# Fitting a nanobody to a DUF1801 protein

Our target is a DUF1801 domain-containing protein from Actinomycetes: MSNEHEPDIQAWLAGLGEKQRDEAEALVALVNTADPRIQQAVKWGRITFTVENRWHDWLCGISAAKTGVRLVFHKGVLLDDPDGLLTGSARYVREIPAQRAIGHPDAIRALIHSALTHQTDMLDRP

Our starting binder is this nanobody: QVKLEESGGGSVQTGGSLRLTCAASGRYVGFALMGWFRQAPGKEREFVSGIRYFGRPTGYADSVKGRFTISRDNAKNTVDLQMNSLKPEDTAIYYCAAKWGSYGGLRPENVDYWGQGTQVTVSS

Structure prediction before any mutation:
Amino acid sequence: MSNEHEPDIQAWLAGLGEKQRDEAEALVALVNTADPRIQQAVKWGRITFTVENRWHDWLCGISAAKTGVRLVFHKGVLLDDPDGLLTGSARYVREIPAQRAIGHPDAIRALIHSALTHQTDMLDRP
Amino acid sequence: QVKLEESGGGSVQTGGSLRLTCAASGRYVGFALMGWFRQAPGKEREFVSGIRYFGRPTGYADSVKGRFTISRDNAKNTVDLQMNSLKPEDTAIYYCAAKWGSYGGLRPENVDYWGQGTQVTVSS
Repeated sequence: MSNEHEPDIQAWLAGLGEKQRDEAEALVALVNTADPRIQQAVKWGRITFTVENRWHDWLCGISAAKTGVRLVFHKGVLLDDPDGLLTGSARYVREIPAQRAIGHPDAIRALIHSALTHQTDMLDRP
Repeated sequence: QVKLEESGGGSVQTGGSLRLTCAASGRYVGFALMGWFRQAPGKEREFVSGIRYFGRPTGYADSVKGRFTISRDNAKNTVDLQMNSLKPEDTAIYYCAAKWGSYGGLRPENVDYWGQGTQVTVSS
């Protein structure tokens, strides 16, 4: 799958250690199975996923920090998470460690579909 | 409903070339790892080569390094194995393999989906 953002994604991946790169690539593969409309690019220092070019209303992204590679949901507080996979105490953002996400592909697709239904929702919670 | 279908097998003489293709079809076919195994008569199925989602190979079996090249096309959901300088010892059934996660690499016990296999026969 090729697009105009792929060179930047490859450069971002090349800057990671081997294990982190493998995890990030697996997350990219998983996210792209959720909806054929999903677009990907490097935005704000992470691989970022959205639909319809709504980059400021991104669905999820992949971060690589000292603590590990994580799948990050922008409006995570709004998502239906029946399997209890989301973590984090931030006001809106929620996240999942990469290996946990990779181990629960159906649940991750469900979270992404929930994110799609909430993509343009206002964040009216404190 | 995932289906892996191999093609491109057949008979060639020593020194010949074949290109195998594995086409993935079905729901949710964005695999983190895909690759090839082979099984000769009376032997265990062995790893040949693997490839990551963005086309970086995971490696090659020592017996095929320099002769085989793996590649991947996510737009077509295919993985190819270009086999050059074929030898009689390359004779085997070649199986496509796919795995959702990248952890642990491709091993027979952790493969999520297998193809039916395609026969490659290399004659003297």

The site is largely helical. The binder's CDR2 sets Arg52 and Arg56 against an acidic patch made of target Glu18, Asp22 and Glu25, and lays Tyr53 and Phe54 around target Val28. CDR1 reaches target Thr33 and Arg109, while CDR3 meets Asp22 and Gln99.

Every structure and outcome here is computed, and none has been tested at the bench. Numbering runs sequentially along each chain, without an antibody scheme. We compare each mutant with the baseline, the best design so far.

## The acidic patch and the CDR1 edge

We begin with binder arginine 52 to glycine and arginine 56 to glutamate, a pair predicted to destabilize the complex severely. In the baseline, both arginines form salt bridges with target Glu18 and Asp22, and Arg56 also reaches Glu25. The mutant cannot be placed reliably, plausibly because it removes positive charge and points an acid at acids.

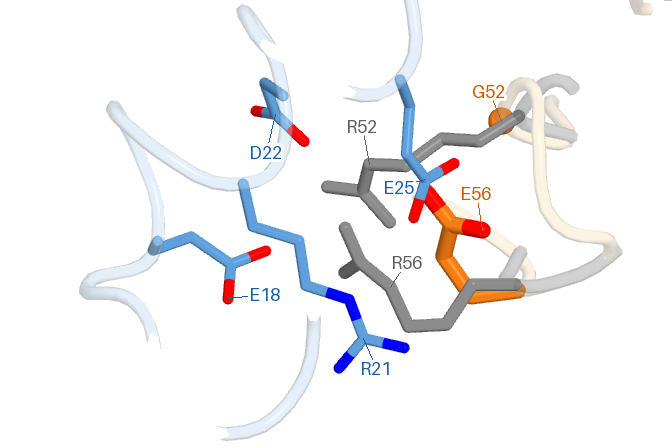
Arginine 52 to glycine and arginine 56 to glutamate, overlaid on the baseline pose, with old side chains gray, new ones orange, and target Glu18, Arg21, Asp22 and Glu25 blue. The close-ups each come from a single predicted structure, whose polar contacts are dashed; the text counts only contacts that most of the models share.

Next, binder tyrosine 28 to threonine is predicted to destabilize the complex. The tyrosine rests against target Thr33 and Arg109. Threonine may be too short to span them, though we have no dependable pose to check.

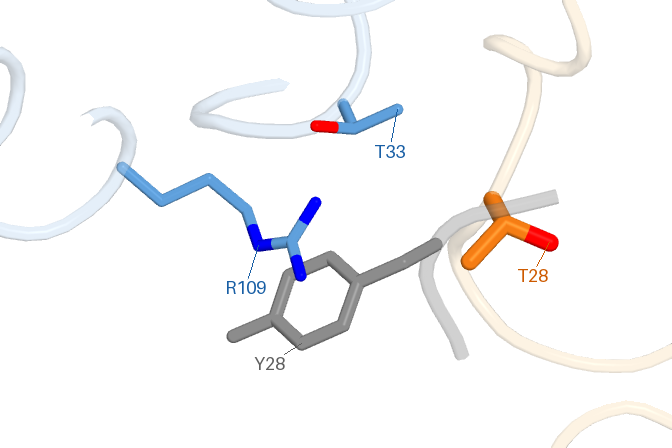
Tyrosine 28 to threonine, beside target Thr33 and Arg109.

Now take binder tyrosine 28 to histidine with serine 102 to asparagine. This mutant is predicted to stabilize the complex and becomes our baseline. His28 keeps the packing against target Thr33 and Arg109 and adds a hydrogen bond to the Thr33 backbone. Asn102, like the serine, bonds to the backbone of target Asp22, while binder Tyr103 loses its packing on target Gln99. The added bond may help, but we cannot separate the two replacements.

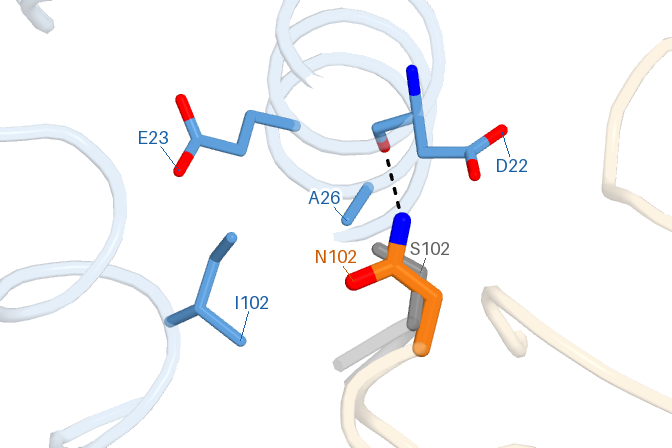
Serine 102 to asparagine, among target Asp22, Glu23, Ala26 and Ile102.

For binder glycine 30 to glutamate, the prediction is a strongly destabilized complex. The glycine just grazes target Ala29, Leu30 and Thr33, and the mutant finds no convincing placement. Perhaps the loop passes too close to the helix to admit a long side chain.

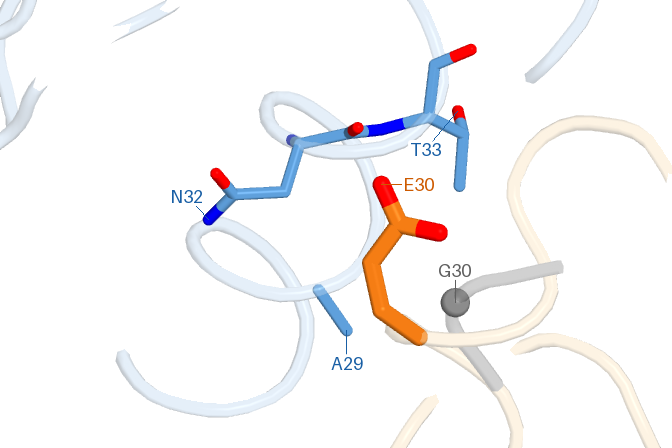
Glycine 30 to glutamate, overlaid on the baseline pose near target Ala29, Asn32 and Thr33.

## Where CDR1 meets CDR3

Binder histidine 28 to leucine, together with tryptophan 100 to arginine, is predicted to destabilize the complex greatly. Both original residues lie by target Thr33 and Arg109, the tryptophan only loosely. Leucine has no side-chain hydrogen bond to offer, and the new arginine might be repelled by target Arg109, but without a reliable pose these remain guesses.

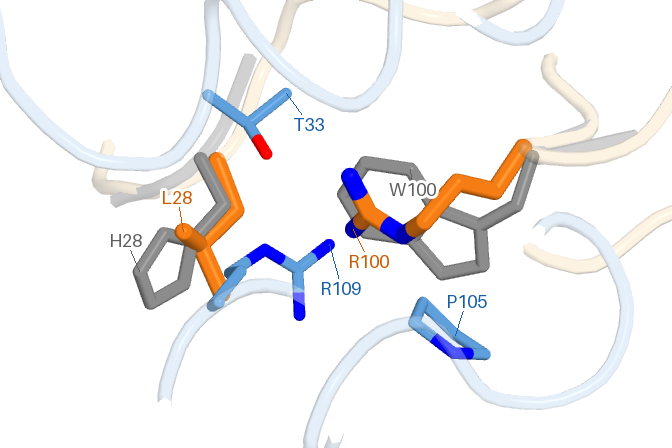
Histidine 28 to leucine and tryptophan 100 to arginine, overlaid on the baseline pose by target Thr33, Pro105 and Arg109.

Binder glycine 101 to methionine leaves predicted stability essentially unchanged. Where glycine brushes target Ile102, methionine packs against Ile102 and Pro105. Binder Tyr53 also gains a hydrogen bond to target Asn32, and the Phe54 backbone gains one to target Gln10. The contacts don't explain the lack of benefit, and the baseline stays.

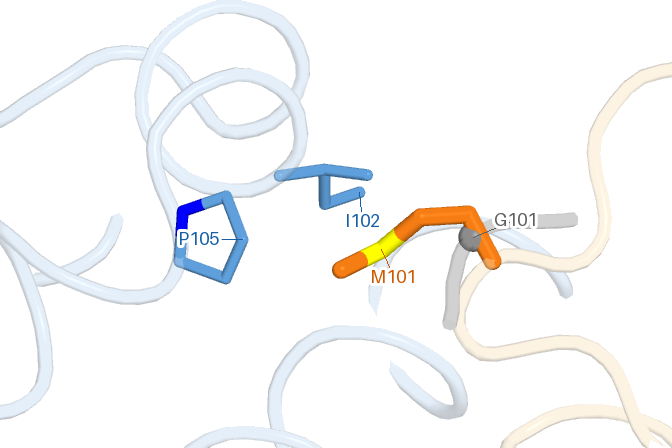
Glycine 101 to methionine, next to target Ile102 and Pro105.

What about binder histidine 28 to leucine alone? It is predicted to destabilize the complex. Leucine gives up the bond to the target's Thr33 backbone and the packing on Arg109, lying along Thr33, Ala34, Asp35 and Pro36. That surface apparently does not repay the loss. The penalty is milder than with Arg100 included, suggesting that the arginine adds harm in that pairing.

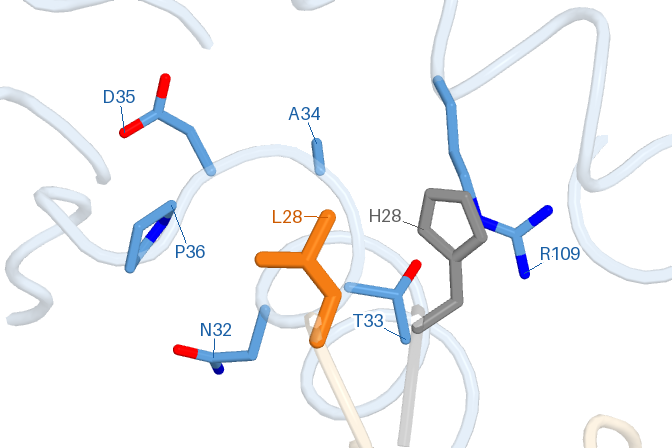
Histidine 28 to leucine, with target Asn32 through Pro36 and Arg109.

Combining binder glycine 101 to methionine with asparagine 102 to alanine is predicted to destabilize the complex. Ala102 loses the hydrogen bond and packing at target Asp22, and Met101 only skims target Ile102. Since methionine alone is neutral, the alanine is the likely cost here.

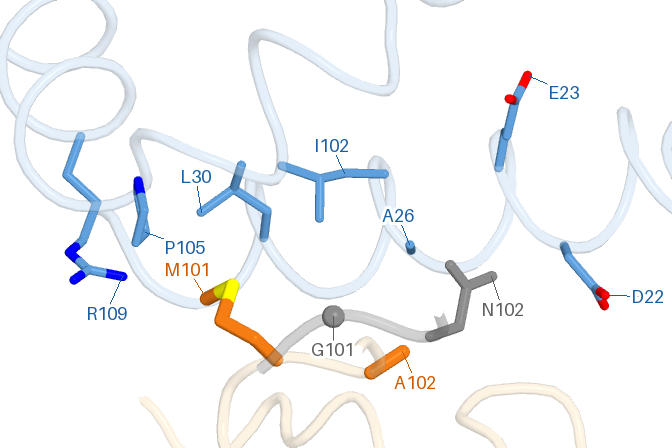
Glycine 101 to methionine and asparagine 102 to alanine, near target Asp22, Glu23, Ala26 and Ile102.

The next mutant combines binder tryptophan 100 to arginine, glycine 101 to methionine and asparagine 102 to alanine. It is predicted to stabilize the complex greatly, and all three replacements enter the baseline.

The pose shifts. Arg100 trades the tryptophan's faint contacts for a hydrogen bond to the backbone of target Ile102. Met101 settles against target Asp22, Glu23, Ala26 and Ile102, while Ala102 hardly meets Asp22. New salt bridges join binder Arg27 to target Asp106 and binder Arg52 to target Glu25. Binder Arg56 leaves the like charge of target Arg21, although His28 loses its bond to target Thr33 and its packing on Arg109.

Only Arg100 distinguishes this mutant from the previous one, so it makes the difference in this setting, perhaps by anchoring CDR3 where the methionine fits.

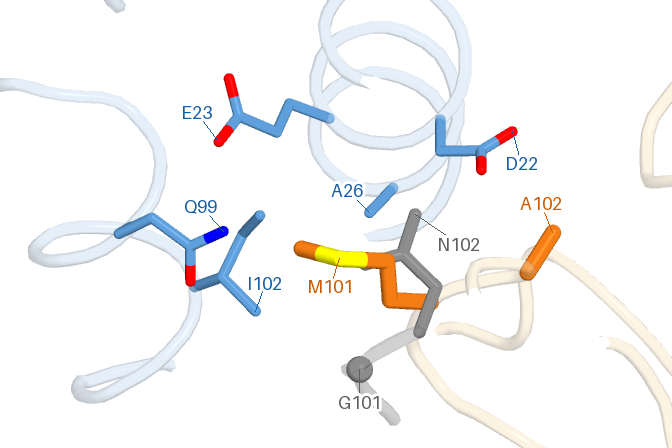
Glycine 101 to methionine and asparagine 102 to alanine, among target Asp22, Glu23, Ala26, Gln99 and Ile102.

## Across the helical face

We now change binder phenylalanine 31 to lysine, phenylalanine 54 to arginine and alanine 102 to lysine. Together they are predicted to destabilize the complex sharply, leaving no trustworthy pose. Phe31 and Ala102 make only glancing contacts, but Phe54 nestles among target Glu6, Ile9, Gln10, Leu13 and Val28. A charge in that partly greasy spot is a reasonable suspect, though any of the three may contribute.

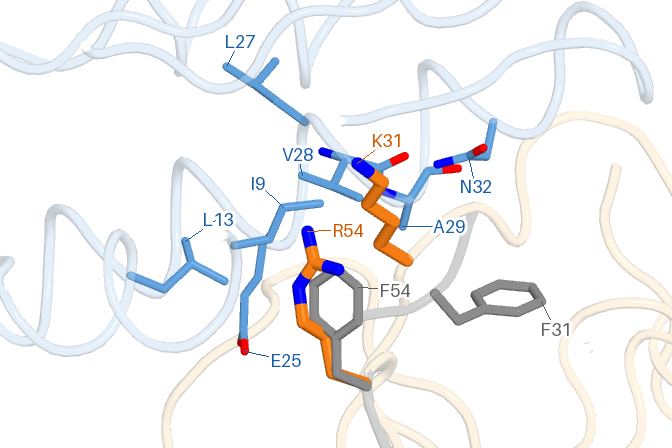
Phenylalanine 54 to arginine and phenylalanine 31 to lysine, overlaid on the baseline pose near target Ile9, Leu13, Val28 and Ala29.

Binder glycine 30 to lysine is predicted to destabilize the complex heavily. In place of glycine's light contacts, lysine hydrogen-bonds to target Asn32 and the Ile38 backbone, but with the nanobody docked differently. Both charges fare badly here, which points toward a problem of size.

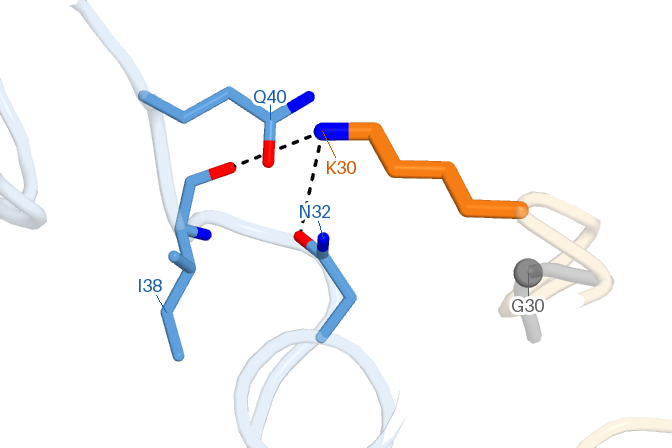
Glycine 30 to lysine, with the baseline binder overlaid on the new pose by target Asn32, Ile38 and Gln40.

With binder tyrosine 53 to tryptophan, phenylalanine 54 to leucine and tyrosine 103 to glutamate, we get a large predicted destabilization. Trp53 packs against target Ala29 and Asn32, leaving Val28. Leu54 holds only target Gln10, through packing and its own backbone hydrogen bond. Glu103 sits near acidic target Asp22, binder Arg56 again approaches target Arg21, and Met101 loses target Ala26. Reduced hydrophobic coverage and charge repulsion could both matter.

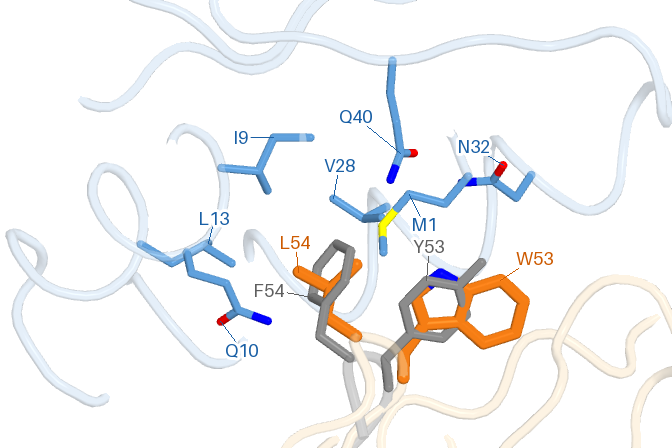
Tyrosine 53 to tryptophan and phenylalanine 54 to leucine, around target Ile9, Gln10, Leu13, Val28 and Asn32.

Consider binder glycine 30 to glutamate, phenylalanine 31 to histidine and tyrosine 53 to aspartate. The set is predicted to destabilize the complex severely, and no clear pose emerges. Glu30 is already costly on an earlier baseline, and Asp53 puts a charge where a ring covers target Val28 and Ala29. The part played by His31 is unknown.

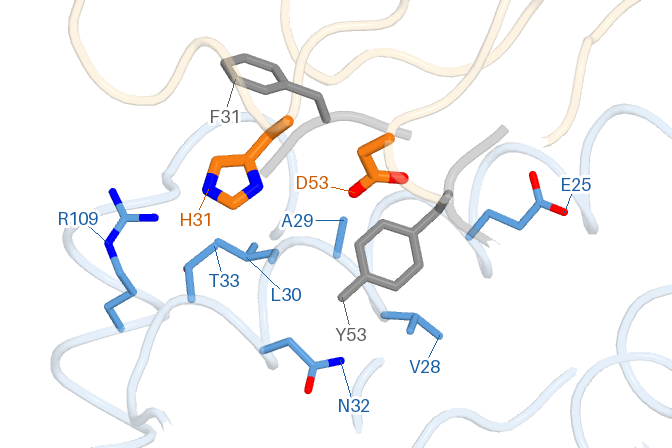
Tyrosine 53 to aspartate and phenylalanine 31 to histidine, near target Glu25, Val28, Ala29 and Thr33.

Changing binder arginine 52 to aspartate, arginine 56 to asparagine and alanine 102 to glutamine is predicted to destabilize the complex greatly. The nanobody adopts another pose, with positions 52 and 56 disengaged and Gln102 grazing target Met1. In the baseline, Arg56 now only brushes target Gln10, so the likelier cost is losing Arg52's salt bridges to target Asp22 and Glu25.

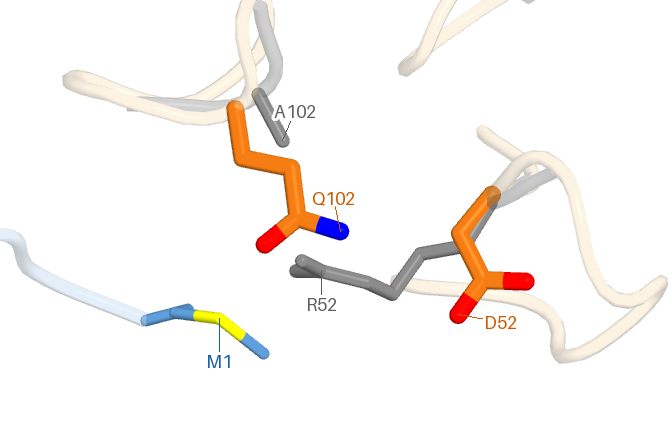
Arginine 52 to aspartate and alanine 102 to glutamine, with the baseline binder overlaid on the new pose near target Met1.

## The CDR1 and CDR2 flanks

We return to binder histidine 28 to leucine, on the current baseline. Here it is predicted to stabilize the complex, and we carry it forward. His28 packs against target Thr33 and bonds through its backbone to Arg109, whereas leucine packs against both. Why the reversal? Histidine's bond to the Thr33 backbone is already gone in the shifted pose, so leucine probably has less to lose.

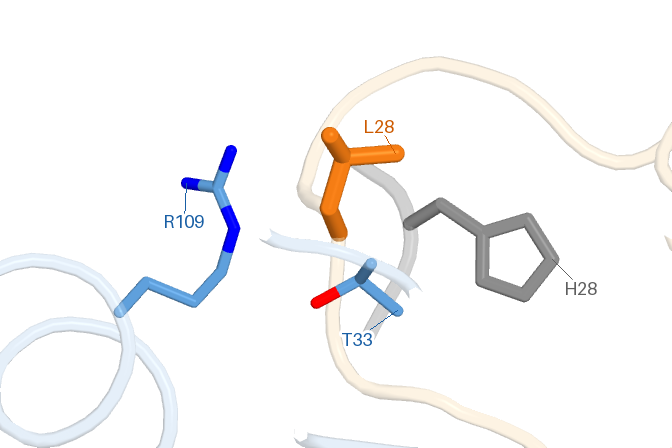
Histidine 28 to leucine, beside target Thr33 and Arg109.

Binder arginine 52 to histidine with phenylalanine 54 to threonine is predicted to destabilize the complex strongly, and the docking becomes uncertain. Histidine, shorter and mostly neutral, is unlikely to keep the salt bridges to target Asp22 and Glu25. Threonine probably cannot cover target Ile9, Leu13 and Val28 as the ring does.

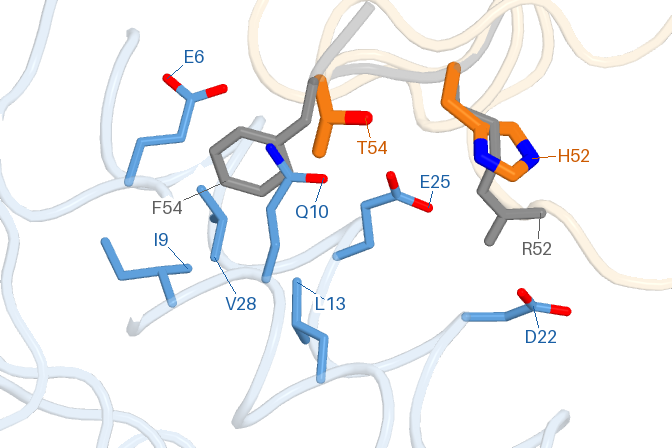
Arginine 52 to histidine and phenylalanine 54 to threonine, overlaid on the baseline pose near target Ile9, Leu13, Asp22, Glu25 and Val28.

For binder valine 29 to threonine with phenylalanine 54 to glutamine, the complex is predicted to be greatly destabilized. Val29 leans on target Pro105, and Phe54 covers the patch around target Leu13. Both replacements add polarity at hydrophobic contacts, but the mutant has no settled pose, and we cannot apportion the loss.

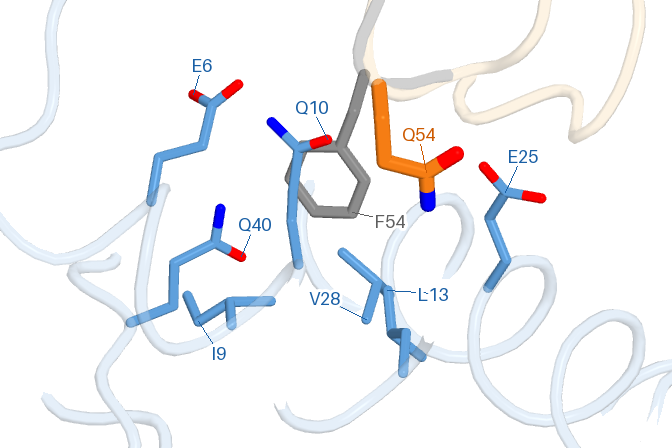
Phenylalanine 54 to glutamine, overlaid on the baseline pose among target Glu6, Ile9, Gln10, Leu13 and Val28.

## The whole interface

The best design carries tyrosine 28 to leucine, tryptophan 100 to arginine, glycine 101 to methionine and serine 102 to alanine. Its interface is modelled with confidence, and its complex is predicted to be far more stable than the starting one.

Here is its sequence: QVKLEESGGGSVQTGGSLRLTCAASGRLVGFALMGWFRQAPGKEREFVSGIRYFGRPTGYADSVKGRFTISRDNAKNTVDLQMNSLKPEDTAIYYCAAKRMAYGGLRPENVDYWGQGTQVTVSS

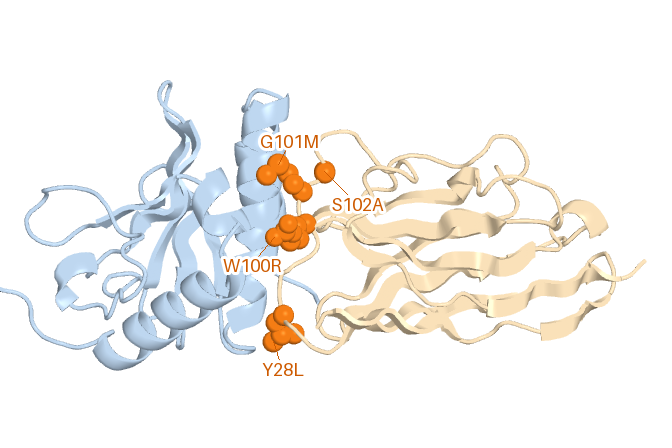
The final complex, with the target pale blue, the binder pale orange and side chains that differ from the start as orange spheres.

So what does this target want? In CDR2, the predictions favor an arginine at 52 facing target Asp22 and Glu25, a tyrosine at 53 over Val28 and Ala29, and a phenylalanine at 54 against Ile9, Leu13 and Val28. That evidence all comes from combined replacements.

In CDR3, they favor Arg100 bonding to the backbone of target Ile102, accompanied by a packing Met101 and a small Ala102. In CDR1, they favor Arg27 beside target Asp106, Val29 on Pro105, glycine at 30 and, once that CDR3 is in place, leucine at 28 against Thr33 and Arg109.

They argue against acids facing the acidic patch, long charged side chains at binder position 30, and smaller or polar substitutes for Phe54. They also caution us against judging a replacement only once, since its effect can reverse when the pose moves.